The target is an AbrB/MazE/SpoVT family DNA-binding domain-containing protein from Halobacteria.

Target sequence: MTNRIKQSGNGLALQITKPARTAGLVEEDEEGNPKERADIRVFAFDGLLLLLDADRVDDDDVAELAATAARDTSSLHRVMDASIQIAGNGYQVQLPPAEDAGFRVGDQPACTTAPNMLVLATRDTERLASDLETIRHEQLVEANSGG

Starting antibody Fv, with heavy (HC) and light (LC) chains each numbered sequentially: VH: QVQLVQSGAEVKKPGASVKVSCKASGYTFTRSAISWVRQAPGQGLEWMGVIYSIGYAEYAQKLQGRVTMTTDTSTSTAYMELRSLRSDDTAVYYCARGPKMKMDVWGQGTTVTVSS VL: DIQMTQSPSSLSASVGDRVTITCRASEDVYDYLSWYQQKPGKAPKLLIYAADNLHTGVPSRFSGSGSGTDFTLTISSLQPEDFATYYCQQYVQGVTFGQGTKLEIK

Modelled complex:
């Protein structure tokens, strides 16, 4: 469980400060000021949002993660790219695809992290989020053993 | 060194179809989306759609039903097909590397003329 | 549909001038706003994405600002090569370009 999805203008936003740091989607200096923020690719499935750093996750790995989620949810409603925004003391993302996935203002999605990845899930999709986390870590083990 | 090279100019009659190709080089083709934008003579830019390598495409609502975008990863080539052409489809057609957010490298353009 | 309205439609300015072009969205587009430059007979070039992120290789005299519905492209010291038409573009819902702003250099 993470922060609640909020209304931001006519759309939906989510504060992702801690998960973005944990997943390596942002870099900060020693004083905590933002240095770099990932451009993310957002995939919307029934009850699940998959957020990936498309510059750092290999193409085959992106395809594997997205295909797994599409198969398990029998859906793929939208793909779009977005930037992580600085919001006050932290980071947020505007999530037009969140409505496609069935999220609403006030929802508190479960957030799962892995390197270069966030997954936002409902209770019904938490197991899929855990599976995606496992797949992502396996991808990184394979990359390191090949190198 | 990133480059998008488009197919040559086309002259078509109303009711025909046109398929424009866009061959990419200098980057990993499947990492990025391909967007398509057109520009009628003396007019501004009009977005047509975007296709991702996983097969997801989004089309401009005005063109829904008449446009199909595909890719061939083995040749690093994107295609845009526009069917049931009308005279107001006369334009320069551009492909661009990147999603809606960041169309960062553009092809040279393909002129399509639709005339009776 | 989200409409994007640029102001002015055209302007003339001298080398060295500070130039400001505005873009207004009919609905909140957050920071999902990009700016493009197009010279006659050429493809557009990306300048700015996500309202204020300068694209790699774009001169630092270009900057973007704004969020929500009101956005600004600024050229801090106009150069002769900046003669072009400038377009803003939202990407929240499909893509809509502004009608363009033609910048003429005296």
């Amino acid at each position: 469980m993470t922060n609640r999805i909020k209304q931001s203008g006519n759309g939906l936003a989510l504060q992702i400060t801690k998960p973005a740091r944990t997943a390596g989607l942002v870099e900060e200096d020693e004083e905590g000021n933002p240095k770099e923020r990932a451009d993310i690719r957002v995939f919307a499935f029934d009850g699940l949002l998959l957020l990936l750093d498309a510059d750092r996750v290999d193409d085959d790995d992106v395809a594997e993660l997205a295909a797994t989620a599409a198969r398990d949810t029998s859906s793929l409603h939208r793909v779009m790219d977005a930037s992580i925004q600085i919001a006050g003391n932290g980071y947020q993302v505007q999530l037009p695809p969140a409505e496609d996935a069935g999220f609403r203002v006030g929802d508190q999605p479960a957030c799962t992290t892995a390197p270069n990845m966030l997954v936002l899930a409902t209770r019904d999709t938490e197991r899929l989020a855990s599976d995606l986390e496992t797949i992502r870590h396996e991808q990184l083990v394979e990359a390191n053993s090949g190198g | 060194q990133v480059q998008l090279v488009q197919s040559g100019a086309e002259v078509k009659k109303p009711g025909a179809s046109v398929k424009v190709s866009c061959k990419a080089s200098g980057y990993t083709f499947t990492r990025s989306a391909i967007s398509w934008v057109r520009q009628a003579p003396g007019q501004g830019l009009e977005w047509m759609g975007v296709i991702y390598s996983i097969g997801y495409a989004e089309y401009a609502q005005k063109l829904q039903g008449r446009v199909t975008m595909t890719t061939d990863t083995s040749t690093s080539t994107a295609y845009m097909e526009l069917r049931s052409l009308r005279s107001d489809d006369t334009a320069v057609y551009y492909c661009a590397r990147g999603p809606k957010m960041k169309m960062d490298v553009w092809g040279q353009g393909t002129t399509v003329t639709v005339s009776s | 549909d989200i409409q994007m309205t640029q102001s002015p439609s055209s302007l003339s300015a001298s080398v060295g001038d500070r130039v400001t072009i505005t873009c207004r969205a009919s609905e909140d587009v957050y920071d999902y706003l990009s700016w493009y430059q197009q010279k006659p007979g050429k493809a557009p070039k990306l300048l700015i994405y996500a309202a204020d992120n300068l694209h790699t290789g774009v001169p630092s005299r270009f900057s973007g600002s704004g969020s929500g519905t009101d956005f600004t492209l600024t050229i801090s010291s106009l150069q002769p090569e900046d003669f072009a038409t400038y377009y803003c573009q939202q990407y929240v819902q499909g893509v809509t370009f502004g009608q363009g702003t033609k910048l003429e250099i005296k």

All structures and outcomes here are computed predictions, and none has been measured.

## Variant 1

HC M101, in CDR-H3, rests against target D39, D81 and A82. What does M101L do?

Prediction: Binding is greatly reduced, and the starting design remains the running best. The model finds no reliable pose. Branched leucine may not fit where flexible methionine does.

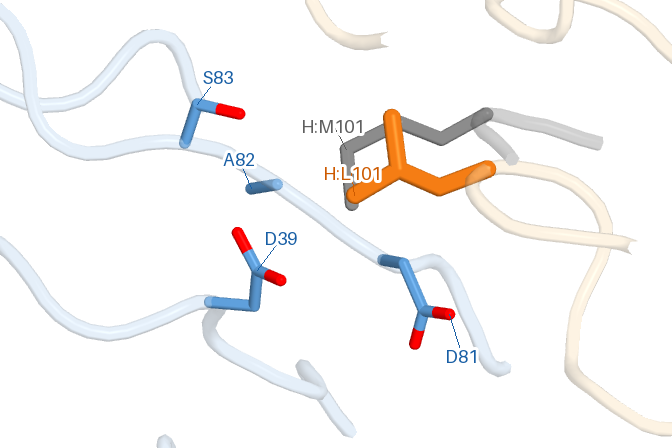
HC M101L near target D39, D81 and A82, with the old side chain gray, the new one orange and target residues blue. Each close-up shows one of several predicted models, with close polar atoms joined by dashes; the description keeps to bonds found in a majority of the models.

## Variant 2

LC Y30, in CDR-L1, hydrogen-bonds to the target's G11 backbone and packs against G11, Q94 and P96. How does Y30S fare?

Prediction: It ranks about level and is not kept. Serine hydrogen-bonds to target Q94, and the LC D28 backbone to target N10, perhaps offsetting the lost ring.

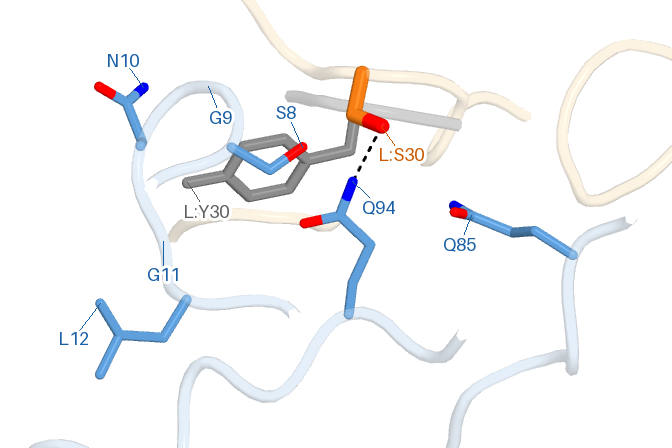
LC Y30S near target N10, G11 and Q94.

## Variant 3

HC Y56, in CDR-H2, lies against target L76, R78 and V79. What follows from Y56L?

Prediction: The substitution is very harmful in the model, and no dependable pose emerges. This stretch of the target may favor a flat ring over a branched side chain.

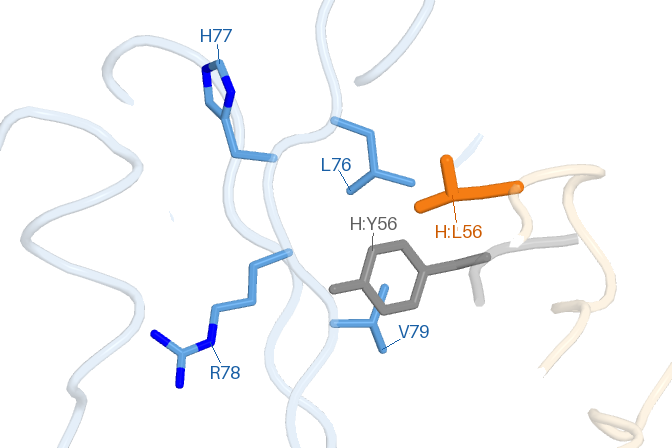
HC Y56L near target L76, R78 and V79.

## Variant 4

HC Y52, in CDR-H2, packs against target R41 and V79 and hydrogen-bonds to D81. What is the effect of Y52R?

Prediction: The variant ranks far worse, with its placement uncertain. Arginine removes the ring and would put a positive charge beside target R41, both plausible costs.

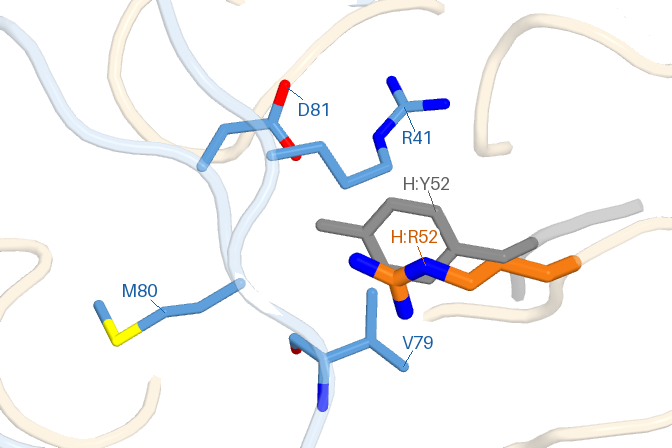
HC Y52R, laid onto the earlier design's pose, near target R41, V79 and D81.

## Variant 5

HC R31, in CDR-H1, forms a salt bridge with target D58 and hydrogen-bonds to the A54, D55 and V57 backbone, while its own backbone bonds to target R41. How does R31N compare?

Prediction: Predicted binding is improved, making this the running best. Asparagine merely packs against target D59, and HC Y52 loses its bond to target D81. However, HC K100 gains hydrogen bonds to target V79 and D81, and HC M101 gains one to D81. The shorter side chain may let CDR-H3 settle more favorably.

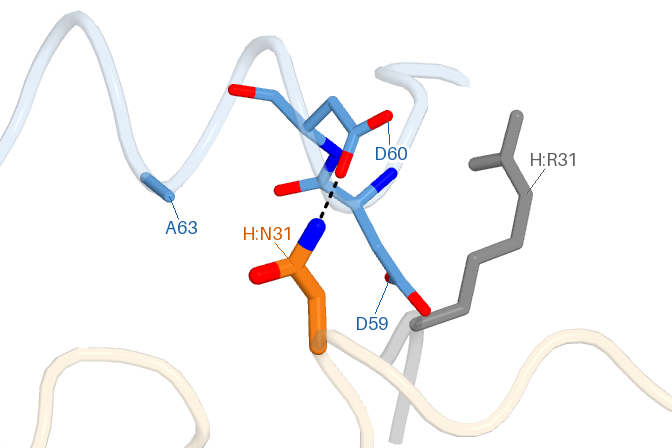
HC R31N near target D59 and A63, with the old binder laid onto the new pose.

## Variant 6

LC Y30 now bonds to the target's G11 backbone and packs against Q94 and P96. What does Y30Q do?

Prediction: It sharply diminishes modelled binding. Glutamine keeps only the packing on target Q94, and the newly gained CDR-H3 hydrogen bonds disappear. Serine was tolerated in the starting design, so ring loss alone is an incomplete explanation. Keeping a hydrogen bond here may matter.

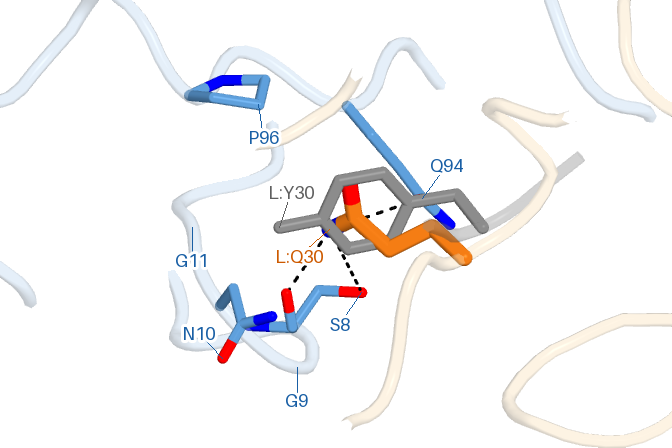
LC Y30Q near target G11, Q94 and P96.

## Variant 7

LC Y32, in CDR-L1, covers target M80, A82, S83 and Q94 and hydrogen-bonds to the Q94 backbone. How does Y32N fare?

Prediction: The variant is much less likely to bind, by the model, which cannot place it reliably. Asparagine is probably too short to span this patch.

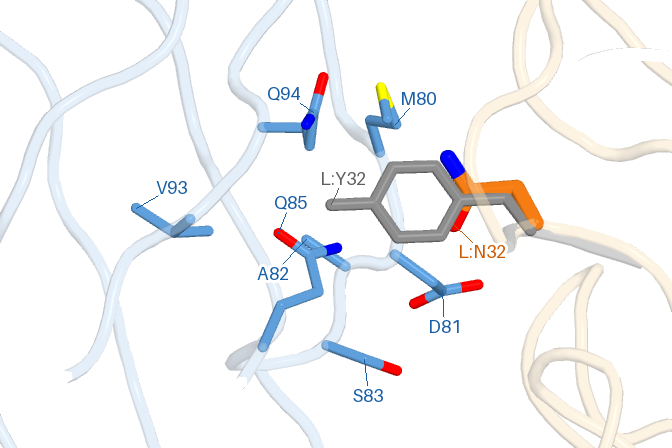
LC Y32N, laid onto the earlier design's pose, near target M80, A82, S83 and Q94.

## Variant 8

LC Y32 makes those same contacts in the running best. What happens with hydrophobic Y32I?

Prediction: This also ranks far worse and yields no trustworthy pose. Hydrophobicity alone seems insufficient without tyrosine's reach and hydroxyl group.

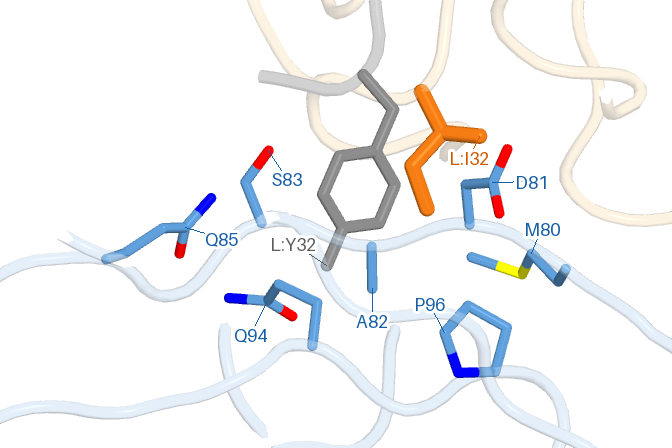
LC Y32I near target M80, A82, S83 and Q94.

## Variant 9

HC F29, in CDR-H1, has no consistent contact with the target. What does F29P do?

Prediction: It is predicted to be helpful and joins R31N in the running best. Proline only grazes target D59, but HC N31 gains hydrogen bonds to target R41 and D55 and packs against A54. LC E27 loses a bond to target N10. Proline's constrained backbone may shape the loop to present N31 better.

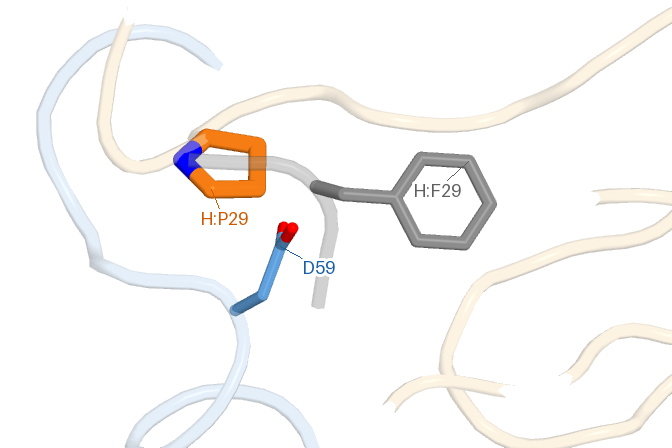
HC F29P near target D59, with the old binder laid onto the new pose.

## Variant 10

In CDR-H2, HC S53 packs against target D59, while HC Y56 lies on target L76 and V79 and bonds to the H77 backbone. What comes of S53T+Y56H?

Prediction: Predicted binding is essentially unchanged, and the pair is not kept. Threonine only brushes D59. Histidine keeps the L76 and V79 packing without the H77 bond, and HC E58 gains a bond to the target's V79 backbone. This fits a preference for a ring at HC 56, though neither substitution is tested alone.

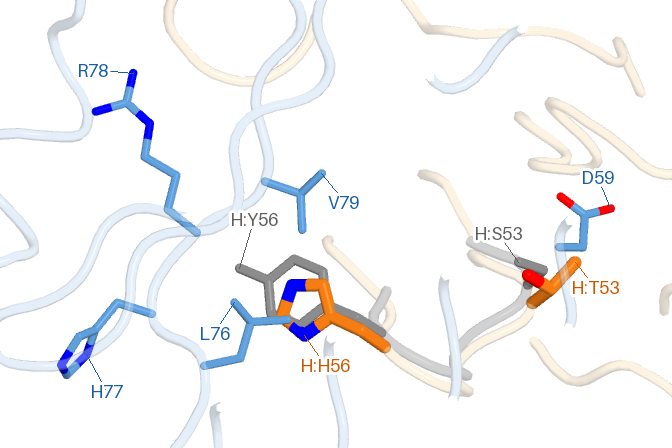
HC S53T+Y56H near target D59, L76, H77 and V79.

## Variant 11

LC D28, in CDR-L1, grazes target G9 and N10, and LC Y91, in CDR-L3, packs against target D81. How does D28F+Y91E compare?

Prediction: The pair ranks worse. Phenylalanine packs against target S8, G9 and N10, and glutamate against M80. HC M101 loses its D39 packing and D81 bond, and HC Y56 its H77 bond. An acid near target D81 may be unfavorable, but the two effects cannot be separated.

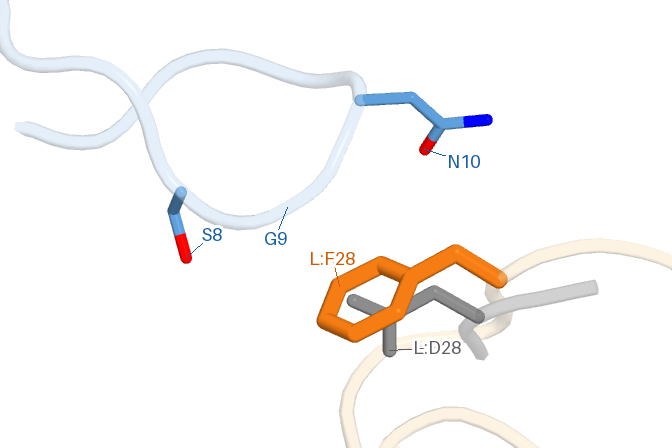
LC D28F near target S8, G9 and N10.

## Variant 12

HC Y52 still packs against target R41 and V79. What is the effect of Y52T?

Prediction: Modelled binding is greatly reduced. Threonine makes no lasting contact, and HC N31, I54 and Y56 each lose one. It is probably too small to fill the space and support its neighbors.

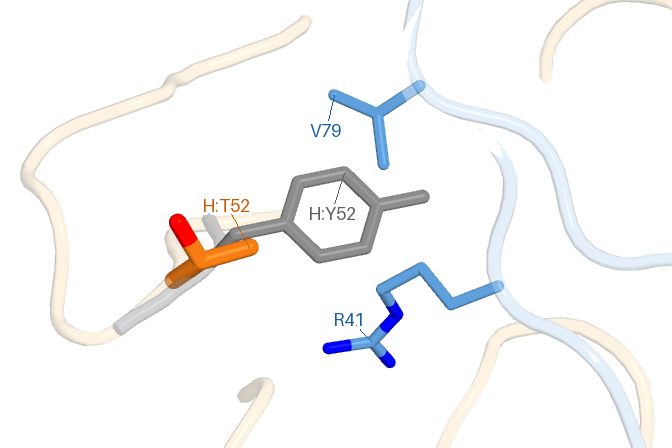
HC Y52T near target R41 and V79.

## Variant 13

With HC Y52 again on target R41 and V79, what does Y52L do?

Prediction: It is harmful in the model, though less so than threonine. Leucine retains V79 but not R41, and HC N31 loses its contacts with target R41, A54 and D55. All three replacements suggest that the aromatic ring matters, perhaps by lying against R41.

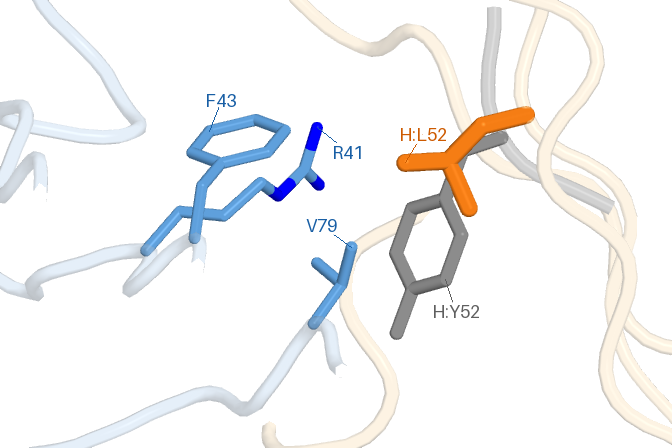
HC Y52L near target R41, F43 and V79.

## Variant 14

HC P99, in CDR-H3, lightly touches target R41 and D81, while LC D28 grazes target G9 and N10. What follows from HC P99G+LC D28E?

Prediction: The pair is predicted to boost binding, and both substitutions enter the running best. Glycine keeps the same faint contacts, and glutamate only brushes N10. The contacts do not explain the gain, and neither substitution can be credited alone.

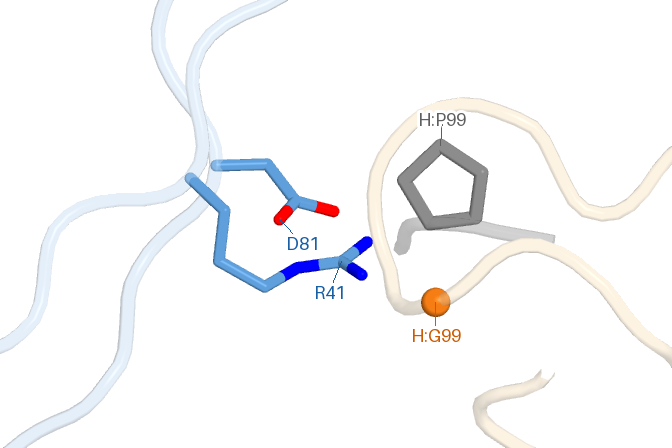
HC P99G near target R41 and D81.

## Variant 15

HC P29 now packs against target D58 and shares a backbone hydrogen bond with D59. HC M101 packs against target D39 and D81, its backbone bonding to D81. How does P29F+M101L fare?

Prediction: The variant ranks far worse, with no reliable pose. M101L alone behaved similarly and could account for this, although undoing the helpful proline may contribute.

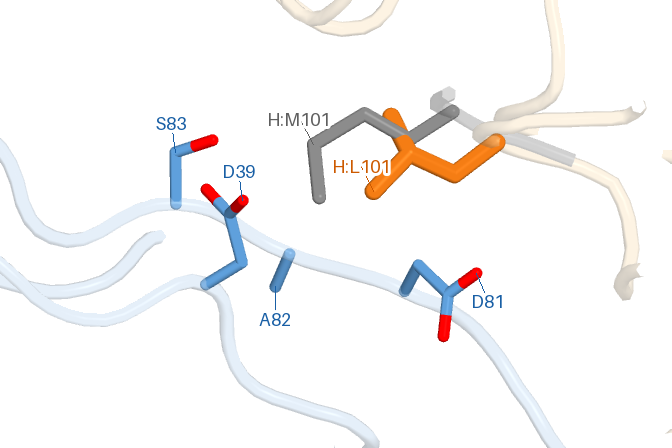
HC M101L near target D39, D81 and A82.

## Variant 16

LC Y49, a framework residue, makes only glancing contact with target D39. What does Y49E do?

Prediction: It is harmless in the model, but brings no gain and is not kept. Glutamate sits near the like charge of D39, perhaps tolerated because this position is peripheral.

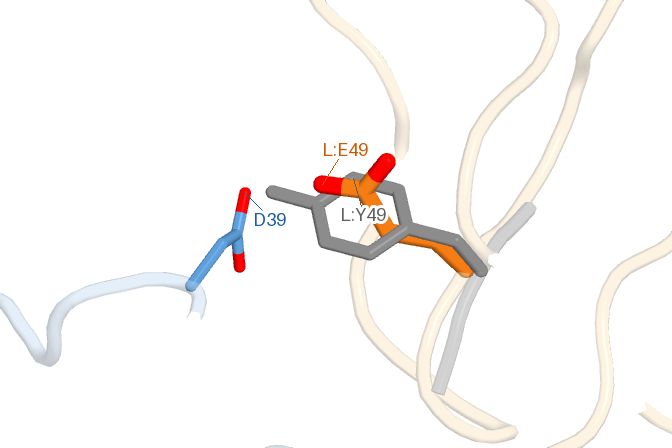
LC Y49E near target D39.

## Variant 17

HC Y27, in CDR-H1, hydrogen-bonds to target D59. LC Y32 covers target M80, A82, S83 and Q94 and bonds to the Q94 backbone. What comes of HC Y27H+LC Y32L?

Prediction: The variant is less likely to bind, by the model. Histidine has no stable contact, and leucine keeps only M80. The lost coverage fits the other LC Y32 results, but either substitution could contribute.

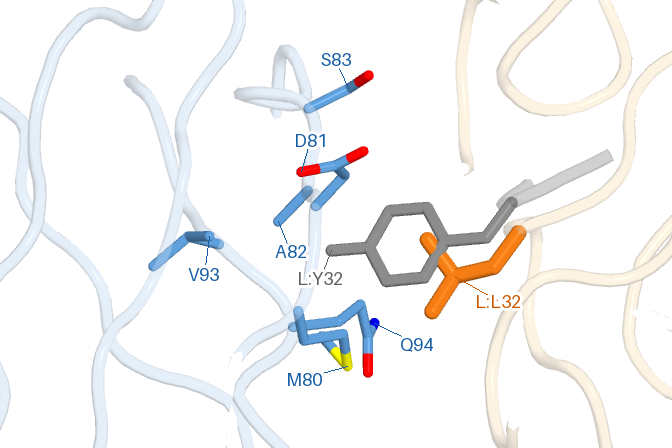
LC Y32L near target M80, A82, S83 and Q94.

## The overall best

Variant 14, carrying HC F29P+R31N+P99G and LC D28E, ranks far better than the starting design, and its interface is modelled with confidence.

Final sequences: VH: QVQLVQSGAEVKKPGASVKVSCKASGYTPTNSAISWVRQAPGQGLEWMGVIYSIGYAEYAQKLQGRVTMTTDTSTSTAYMELRSLRSDDTAVYYCARGGKMKMDVWGQGTTVTVSS VL: DIQMTQSPSSLSASVGDRVTITCRASEEVYDYLSWYQQKPGKAPKLLIYAADNLHTGVPSRFSGSGSGTDFTLTISSLQPEDFATYYCQQYVQGVTFGQGTKLEIK

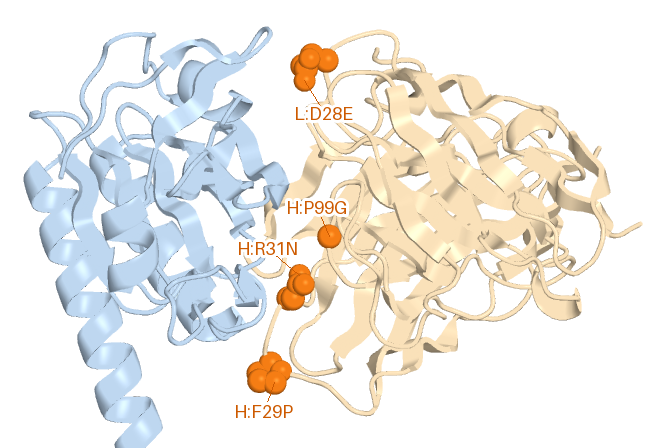
The whole final complex, with the target pale blue, the binder pale orange and side chains that differ from the start as orange spheres.

## What the predictions favor

The predictions favor aromatic rings along the target's strands: HC Y52 against R41 and V79, HC Y56 against L76 and V79, and LC Y32 across M80, A82, S83 and Q94. Histidine appears acceptable at HC 56, while LC 30 seems to need a side chain that keeps a hydrogen bond, as tyrosine and serine do.

In CDR-H1, they favor proline at HC 29 and a short, polar asparagine at HC 31, which bonds to target R41 and D55. In CDR-H3, they favor flexible methionine at HC 101 against target D39 and D81. HC P99G and LC D28E are supported only as a pair. The modelled interface also includes HC I54 on target F43, V62, A63 and A66, and salt bridges from HC K102 to target D39 and D55, though neither position is varied.

The changes to avoid are non-aromatic replacements at HC 52, HC 56 and LC 32, leucine at HC 101, glutamine at LC 30, and the LC D28F+Y91E combination.